# Redesigning a minibinder against a fibroblast growth factor

Our target was a fibroblast growth factor from Cyclopterus lumpus.

Target sequence: LRRDRLRLAEVVSRPRATGGPLGRTGGAQGRHVRSYNHLQGDMRRRKLFSFQKFFLRIDKNGKVNGTKSKDDPLSILEITSVDVGVVAIKGLNSNHYLAISRRGELYGAREFGVDCTLKERIEENGYNTYASAEWRNKKRQMFVGLNVHGKPLRGKKTRRKNTATHFLPIMA

Starting minibinder: SEIERYFALAENPEDGRSPAYYRDEARQAFLEQTLNPSRSEAERFASLEEIIRRAEAGSPLAQNMIEILLSF

The two are predicted to dock like this:
């Protein structure tokens, strides 16, 4: 950690535009947003940064994978609460929902449906997991996951404690 | 502080929102406080020093913040 101080100082001192995500006043105002609709307080625009350092992306053909690019517009996601602890995640630029099928396939769905409901939970390491709210493999939950190459894991191969299923939401 | 309040809400939510929701809000508030160009450089570095202190004290949230900052 102390070995990283020069790198961290460079990141903090780097010039940034005031209108970007990190300079947007809306981010600071979102702490106590009271609006005409309770749903506004539960909507978050984020990238999902995996433990393996990929940003989760959903393309316009419904393919889900990971990218190392910090600027890929297909990694910009809208996370909306649909119940306490249950979210829908939509690729803002692809207009597809992150989905897990009954058989455990990770894909982008053109329309919202039960495949798109995901339980969002904090794990012990501070990362989040996203599990199908509707589908299980027998009695085990199936999770959103990317392997070490940024390719989707099949839900039957996913586990809560496997860091391939761990993501940090960060501002987009 | 505002970021301390979000840490507390992430540990003990008050309004039916999930702990994950508040932890996410805390991360965003931290990043804004540390990186927002409308804040002075002194304020941004003070925020960085505080998160380093918390990370060295074992805070998983602060350690995650360091991981995020190093990804920039």
């Amino acid at each position: 950690l102390r070995r990283d101080r020069l790198r961290l100082a460079e990141v903090v001192s780097r010039p940034r535009a005031t209108g970007g995500p990190l300079g947007r006043t809306g981010g600071a105002q979102g702490r106590h947003v009271r609006s005409y609709n309770h749903l506004q307080g539960d909507m978050r625009r984020r990238k999902l940064f995996s433990f393996q350092k990929f940003f989760l992306r959903i393309d316009k053909n419904g393919k889900v994978n990971g990218t190392k690019s910090k600027d890929d517009p297909l990694s910009i996601l809208e996370i909306t609460s649909v119940d306490v602890g249950v979210v829908a995640i939509k690729g803002l630029n692809s207009n597809h929902y992150l989905a897990i099928s009954r058989r455990g396939e990770l894909y982008g769905a053109r329309e919202f449906g039960v495949d798109c409901t995901l339980k969002e939970r904090i794990e012990e390491n501070g990362y989040n997991t996203y599990a199908s709210a509707e589908w299980r493999n027998k009695k085990r939950q199936m999770f959103v996951g990317l392997n070490v190459h940024g390719k989707p894991l099949r839900g039957k191969k996913t586990r809560r404690k496997n860091t391939a299923t761990h993501f940090l939401p960060i501002m987009a | 502080s505002e970021i301390e309040r979000y840490f507390a809400l992430a540990e003990n939510p008050e309004d039916g929102r999930s702990p994950a929701y508040y932890r996410d809000e805390a991360r965003q508030a931290f990043l804004e406080q540390t990186l927002n160009p409308s804040r002075s450089e002194a304020e941004r570095f003070a925020s960085l020093e505080e998160i380093i202190r918390r990370a060295e004290a074992g805070s998983p949230l602060a350690q995650n913040m360091i991981e995020i900052l190093l990804s920039f």

Every structure and shift in binding I'll describe was computed, not measured.

## Trial 1: p.Thr34Ala and p.Phe72Leu

The starting binder was our first reference, the design to beat. Its Thr34, in helix 2, grazed target Val12, while its terminal Phe72 lay against target Val11 and Leu22.

With p.Thr34Ala and p.Phe72Leu, binding was predicted to be better, and this became the reference. Leu72 kept Val11, left Leu22 and moved its backbone hydrogen bond from target Lys70 to Arg14. Perhaps the smaller residue seated the tail better, though either change could have helped.

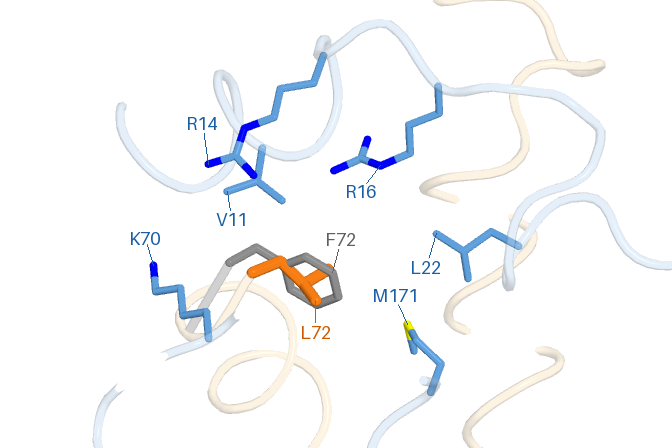
Here is p.Phe72Leu, old side chain gray and new orange, with target Val11, Arg14, Leu22 and Lys70 in blue. Only one of the repeated predictions is pictured each time, with dashes for its possible hydrogen bonds; the text follows the consensus of the predictions, so the two can differ.

## Trial 2: p.Gln28Arg and p.Leu70Arg

Gln28, in binder helix 2, touched target Arg46 and Met171; Leu70, in helix 4, touched target Asp4, Arg7 and Leu8.

I'd call this pair a heavy loser for predicted binding. Binder Arg70 formed a salt bridge with Asp4, but lost leucine packing and repulsion between binder Arg28 and target Arg46 probably outweighed it.

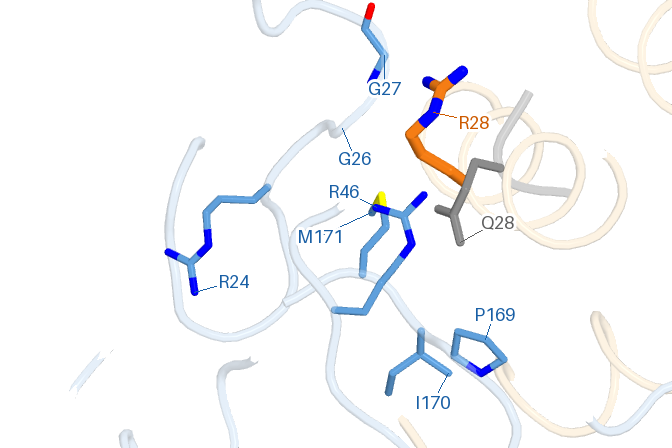
This is p.Gln28Arg with target Arg46 and Met171.

## Trial 3: p.Leu48Val and p.Ile66Trp

Binder Leu48, in helix 3, rested on target Leu8 and Val12, and Ile66, in helix 4, on target Leu1 and Leu8.

For this variant, the modelled interface bound far worse. Both replacements kept those partners, and Trp66 added target Asp4. I suspect that shortening one side chain and enlarging another spoiled the fit around Leu8.

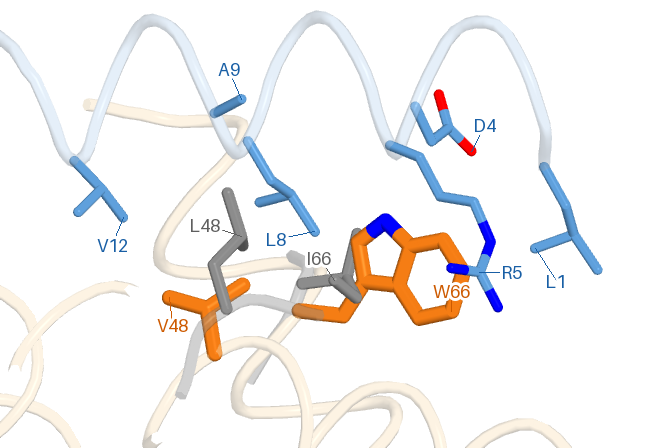
We see p.Ile66Trp and p.Leu48Val around target Leu1, Leu8 and Val12.

## Trial 4: p.Asp24Asn and p.Phe45Gly

Asp24, in binder helix 2, made salt bridges with target Arg44 and Arg46. Phe45, in helix 3, covered target Ala9, Val12 and Ser13.

According to the structural model, these changes sharply decreased binding. No reliable pose emerged, so I can only infer that the missing charge, the missing ring or both mattered.

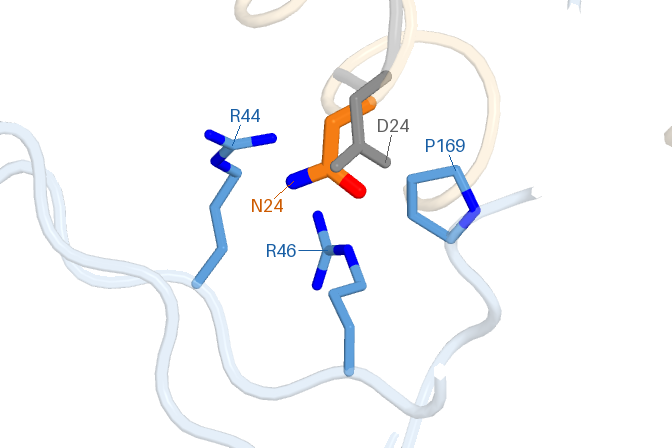
Overlaid on the reference pose, p.Asp24Asn appears with target Arg44 and Arg46.

## Trial 5: p.Pro19Ile and p.Glu67Gln

Binder Pro19, in helix 2, brushed target Ile122; Glu67, in helix 4, hydrogen-bonded to target Tyr127.

Modelling suggested that the binder lost affinity. It shifted position, with Ile19 finding no stable partner and Gln67 lying against target Asn125. Losing the Tyr127 bond may have contributed.

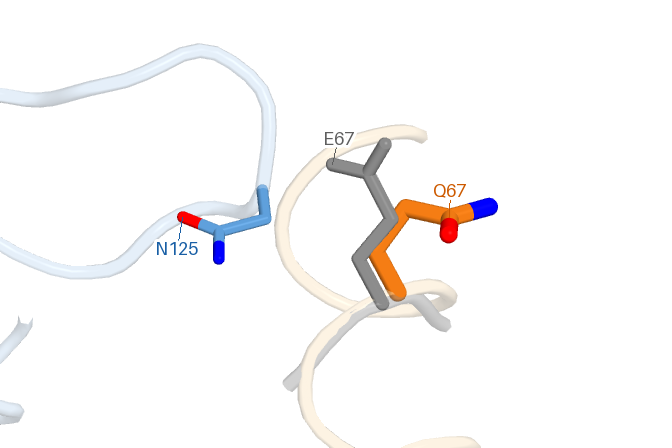
This is p.Glu67Gln near target Asn125, with the old binder overlaid on the new pose.

## Trial 6: p.Gly16Leu and p.Arg23Ser

Gly16, in a binder loop, scarcely reached target Val84, while Arg23, in helix 2, leaned on target Ile122.

With both changes made, binding was expected to be much poorer. Leu16 held no lasting contact, and Ser23 only grazed Ile122. Serine may have been too short, or the loop may have needed glycine's flexibility.

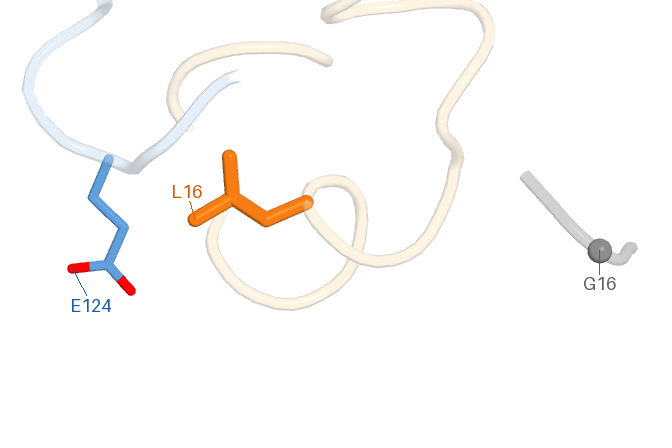
Here is p.Gly16Leu near target Glu124, with the old binder overlaid on the new pose.

## Trial 7: p.Glu32Leu and p.Asn36Tyr

Binder Glu32, in helix 2, and Asn36, in the following loop, both skimmed target Leu22.

I'd call this pair a loser for predicted binding. Both new side chains settled against Leu22, but binder Leu35 lost its hold there. The added hydrophobic bulk apparently displaced existing packing.

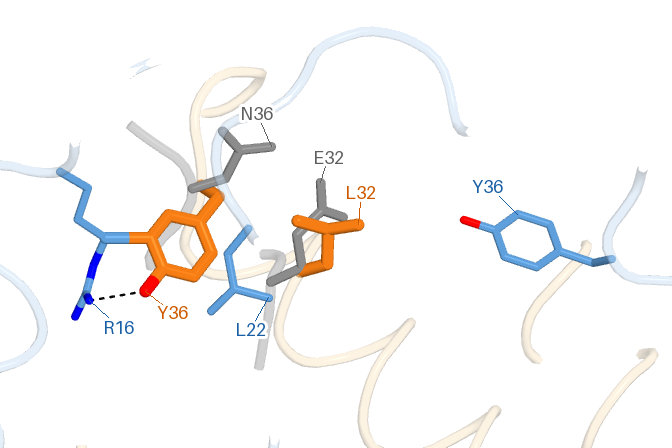
We see p.Asn36Tyr and p.Glu32Leu with target Arg16 and Leu22.

## Trial 8: p.Phe45Val and p.Ala55Gly

Both changes fell in binder helix 3, where Phe45 covered target Ala9, Val12 and Ser13, and Ala55 brushed target Leu1.

This variant was predicted to bind far worse. Val45 barely reached Val12, and Gly55 still just brushed Leu1. Valine probably couldn't replace the broad ring, and glycine may have loosened the helix.

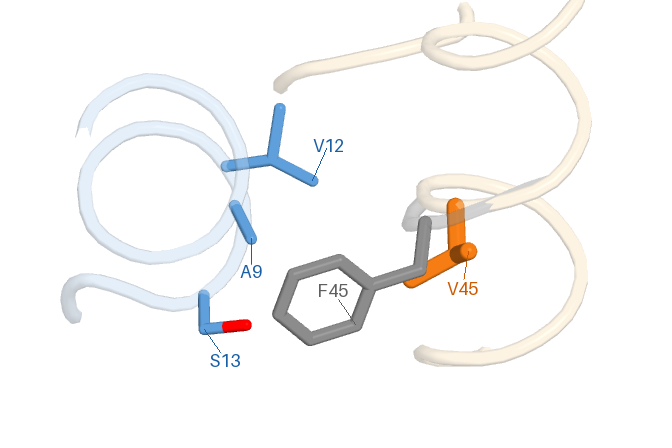
This is p.Phe45Val beside target Ala9, Val12 and Ser13.

## Trial 9: p.Tyr21Asp and p.Ala55Leu

Tyr21, in binder helix 2, lay against target Asp42 and Arg44; Ala55, remember, hardly met target Leu1.

According to the model, these changes greatly decreased binding, leaving no trustworthy pose. Aspartate might have been repelled by Asp42, or leucine might have lacked room.

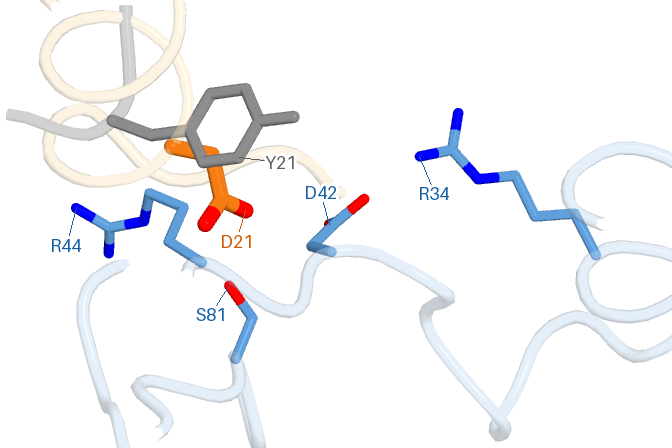
Overlaid on the reference pose, p.Tyr21Asp appears with target Asp42 and Arg44.

## Trial 10: p.Ala34Tyr and p.Leu72Ala

Back at our first positions, binder Ala34 grazed target Val12, and Leu72 rested on target Val11.

Modelling suggested a large loss of affinity, and the binder couldn't be placed reliably. Crowding by tyrosine and lost packing at the tail were both plausible causes.

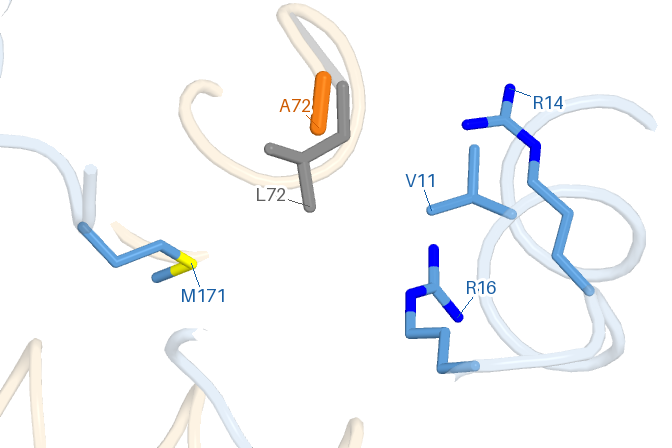
Overlaid on the reference pose, p.Leu72Ala appears with target Val11 and Arg14.

## Trial 11: p.Glu32Arg and p.Arg44Ala

Binder Glu32 skimmed target Leu22, while the binder's own Arg44, in helix 3, hydrogen-bonded to the backbone of target Val12.

With these changes, predicted binding was far poorer, and the pose was uncertain. Alanine couldn't supply that side-chain bond, and Arg32 may have been unwelcome near target Arg24.

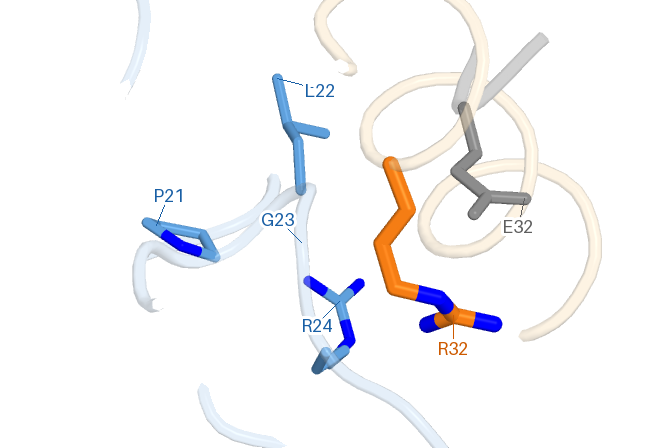
Overlaid on the reference pose, p.Glu32Arg appears with target Leu22 and Arg24.

## Trial 12: p.Arg17Ser and p.Glu56Lys

Both original residues made salt bridges: Arg17, in a binder loop, with target Asp42, and Glu56, in helix 3, with target Arg5.

I'd call this pair roughly neutral for predicted binding, so the trial 1 design remained the reference. Ser17 lost contact, and Lys56 kept packing against target Leu1 despite the like charge of Arg5. Those bridges apparently contributed little, as often happens with exposed charges.

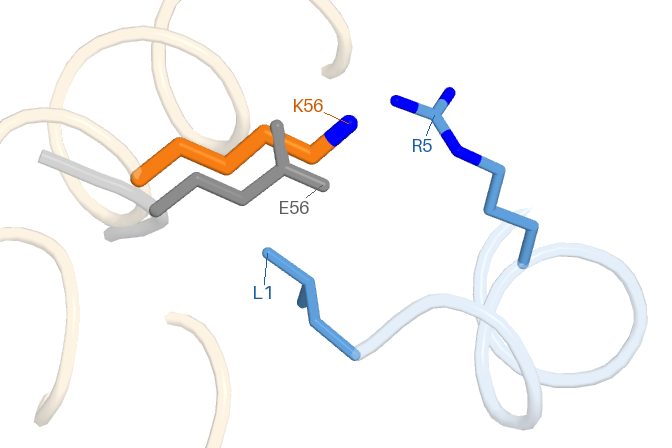
Here is p.Glu56Lys with target Leu1 and Arg5.

## Trial 13: p.Arg27Ser and p.Leu48Phe

Arg27, in binder helix 2, lightly touched target Gly126, Leu168 and Pro169; binder Leu48 sat on target Leu8 and Val12.

For this variant, the computed interface bound much worse. Ser27 lost contact, while Phe48 added target Ala9. Binder Ile52 came off target Leu8, so the ring may have crowded its neighbours.

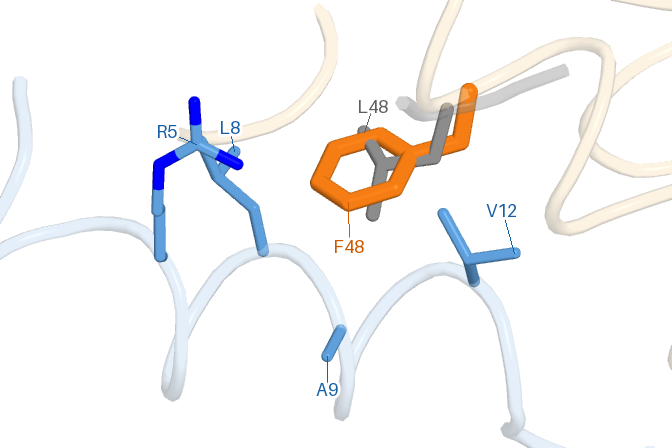
This is p.Leu48Phe among target Leu8, Ala9 and Val12.

## Trial 14: p.Glu67Leu and p.Leu70Ile

In binder helix 4, Glu67 hydrogen-bonded to target Tyr127, and Leu70 spanned target Asp4, Arg7 and Leu8.

According to the model, these changes decreased binding. The pose shifted, Leu67 met target Asn125, and Ile70 packed only against Asp4, though its backbone still bonded to Arg7. As in trial 5, Glu67 may have been steadying the pose.

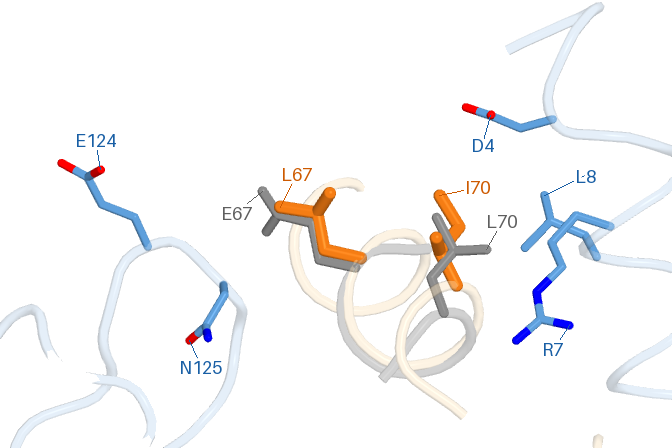
We see p.Leu70Ile and p.Glu67Leu near target Asp4 and Asn125, with the old binder overlaid on the new pose.

## Trial 15: p.Glu25Gln and p.Leu61Asp

Glu25, in binder helix 2, formed a salt bridge with target Arg46. Leu61, in helix 4, had no consistent target partner.

Modelling suggested that the binder gained a great deal of affinity, and this became the reference. Gln25 hydrogen-bonded to Arg46, and Asp61 grazed target Ile122 and Gly126. Binder Arg27, Pro60 and Asn64 gained packing against target Leu168, Asn125 and Tyr127, respectively. That patch may have seated better, but I can't credit either change alone.

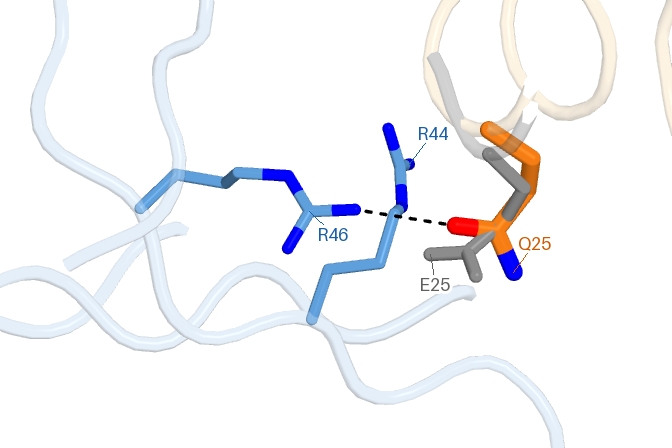
Here is p.Glu25Gln with target Arg44 and Arg46.

## Trial 16: p.Ala34Leu and p.Ile66Lys

In the new reference, Ala34 brushed target Val12, and Ile66 contacted target Leu1 and Leu8.

With both changes made, binding was expected to be far poorer. Leu34 packed against Val12 and Lys66 kept Leu8, but binder positions 52, 56 and 66 all lost Leu1. A charge probably suited that hydrophobic cluster poorly.

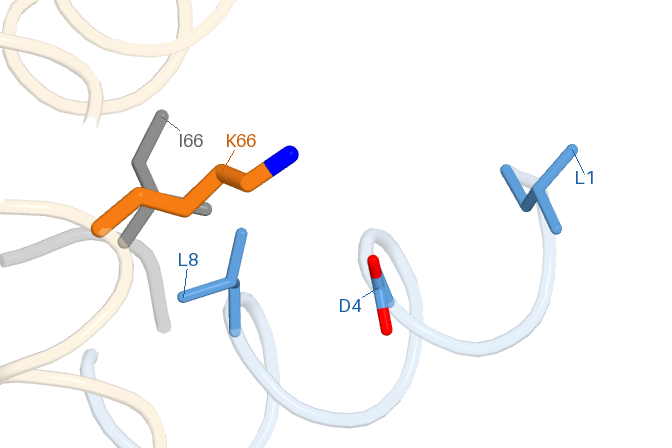
This is p.Ile66Lys beside target Leu1, Asp4 and Leu8.

## Trial 17: p.Arg23Ile and p.Gln28Ile

In binder helix 2, Arg23 leaned on target Ile122, and Gln28 hydrogen-bonded to the backbone of target Pro169 and Met171.

I'd call this pair a loser for modelled binding. Both isoleucines preserved the packing partners, but the pose shifted. The likely cost was glutamine's hydrogen bonds, which a hydrocarbon side chain couldn't make.

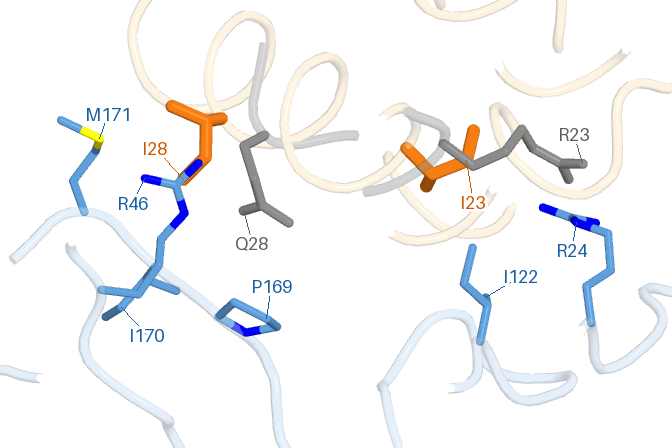
We see p.Gln28Ile and p.Arg23Ile near target Ile122, Pro169 and Met171, with the old binder overlaid on the new pose.

## Trial 18: p.Glu41Ile and p.Ile52Gln

In binder helix 3, Glu41 skimmed target Ser13, and Ile52 touched target Leu1, Arg5 and Leu8.

This variant was predicted to bind about the same, and the reference stayed. Ile41 packed against Ser13, while Gln52 kept only Leu8. Gains and losses may have cancelled.

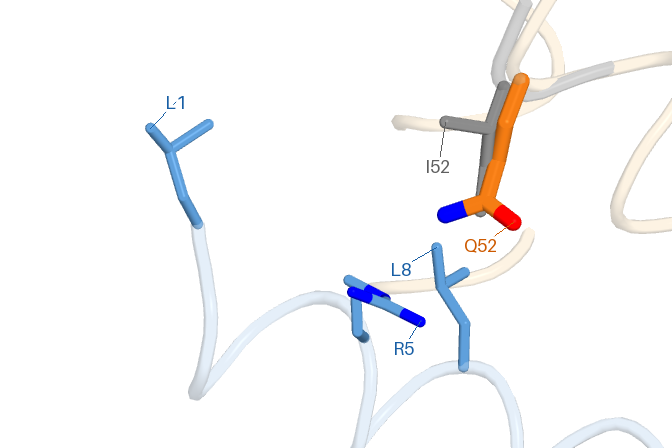
Here is p.Ile52Gln with target Leu1, Arg5 and Leu8.

## p.Glu25Gln, p.Thr34Ala, p.Leu61Asp and p.Phe72Leu together

The best design came from trial 15 and carried these four changes. It was predicted to bind far better than the start, with a confidently modelled interface.

Final sequence: SEIERYFALAENPEDGRSPAYYRDQARQAFLEQALNPSRSEAERFASLEEIIRRAEAGSPDAQNMIEILLSL

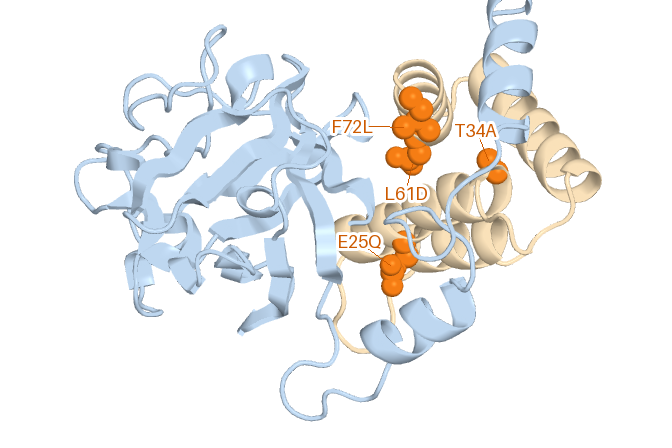
The whole complex shows the target in pale blue, the binder in pale orange and the changed side chains as orange spheres.

So what did this target want? Because changes came in pairs, each residue's role remained an inference. Along the target's N-terminal helix, the predictions favored closely fitted hydrophobic side chains: aromatic Phe45 and aliphatic Leu48, Ile66, Leu70 and Leu72 on the binder, with a small Ala34 and a backbone-bonding Arg44.

Facing target Arg44 and Arg46, they favored binder Tyr21, acidic Asp24 and neutral, polar Gln25. Binder Gln28 supplied an amide for the backbone of the target's last strand, and Asp61 accompanied added packing around target Asn125. The salt bridges from binder positions 17 and 56 looked dispensable.

The predictions argued against placing positive charge beside target Arg46 or in the Leu8 cluster, shrinking binder Phe45, resizing Leu48, and adding bulk that displaced existing contacts.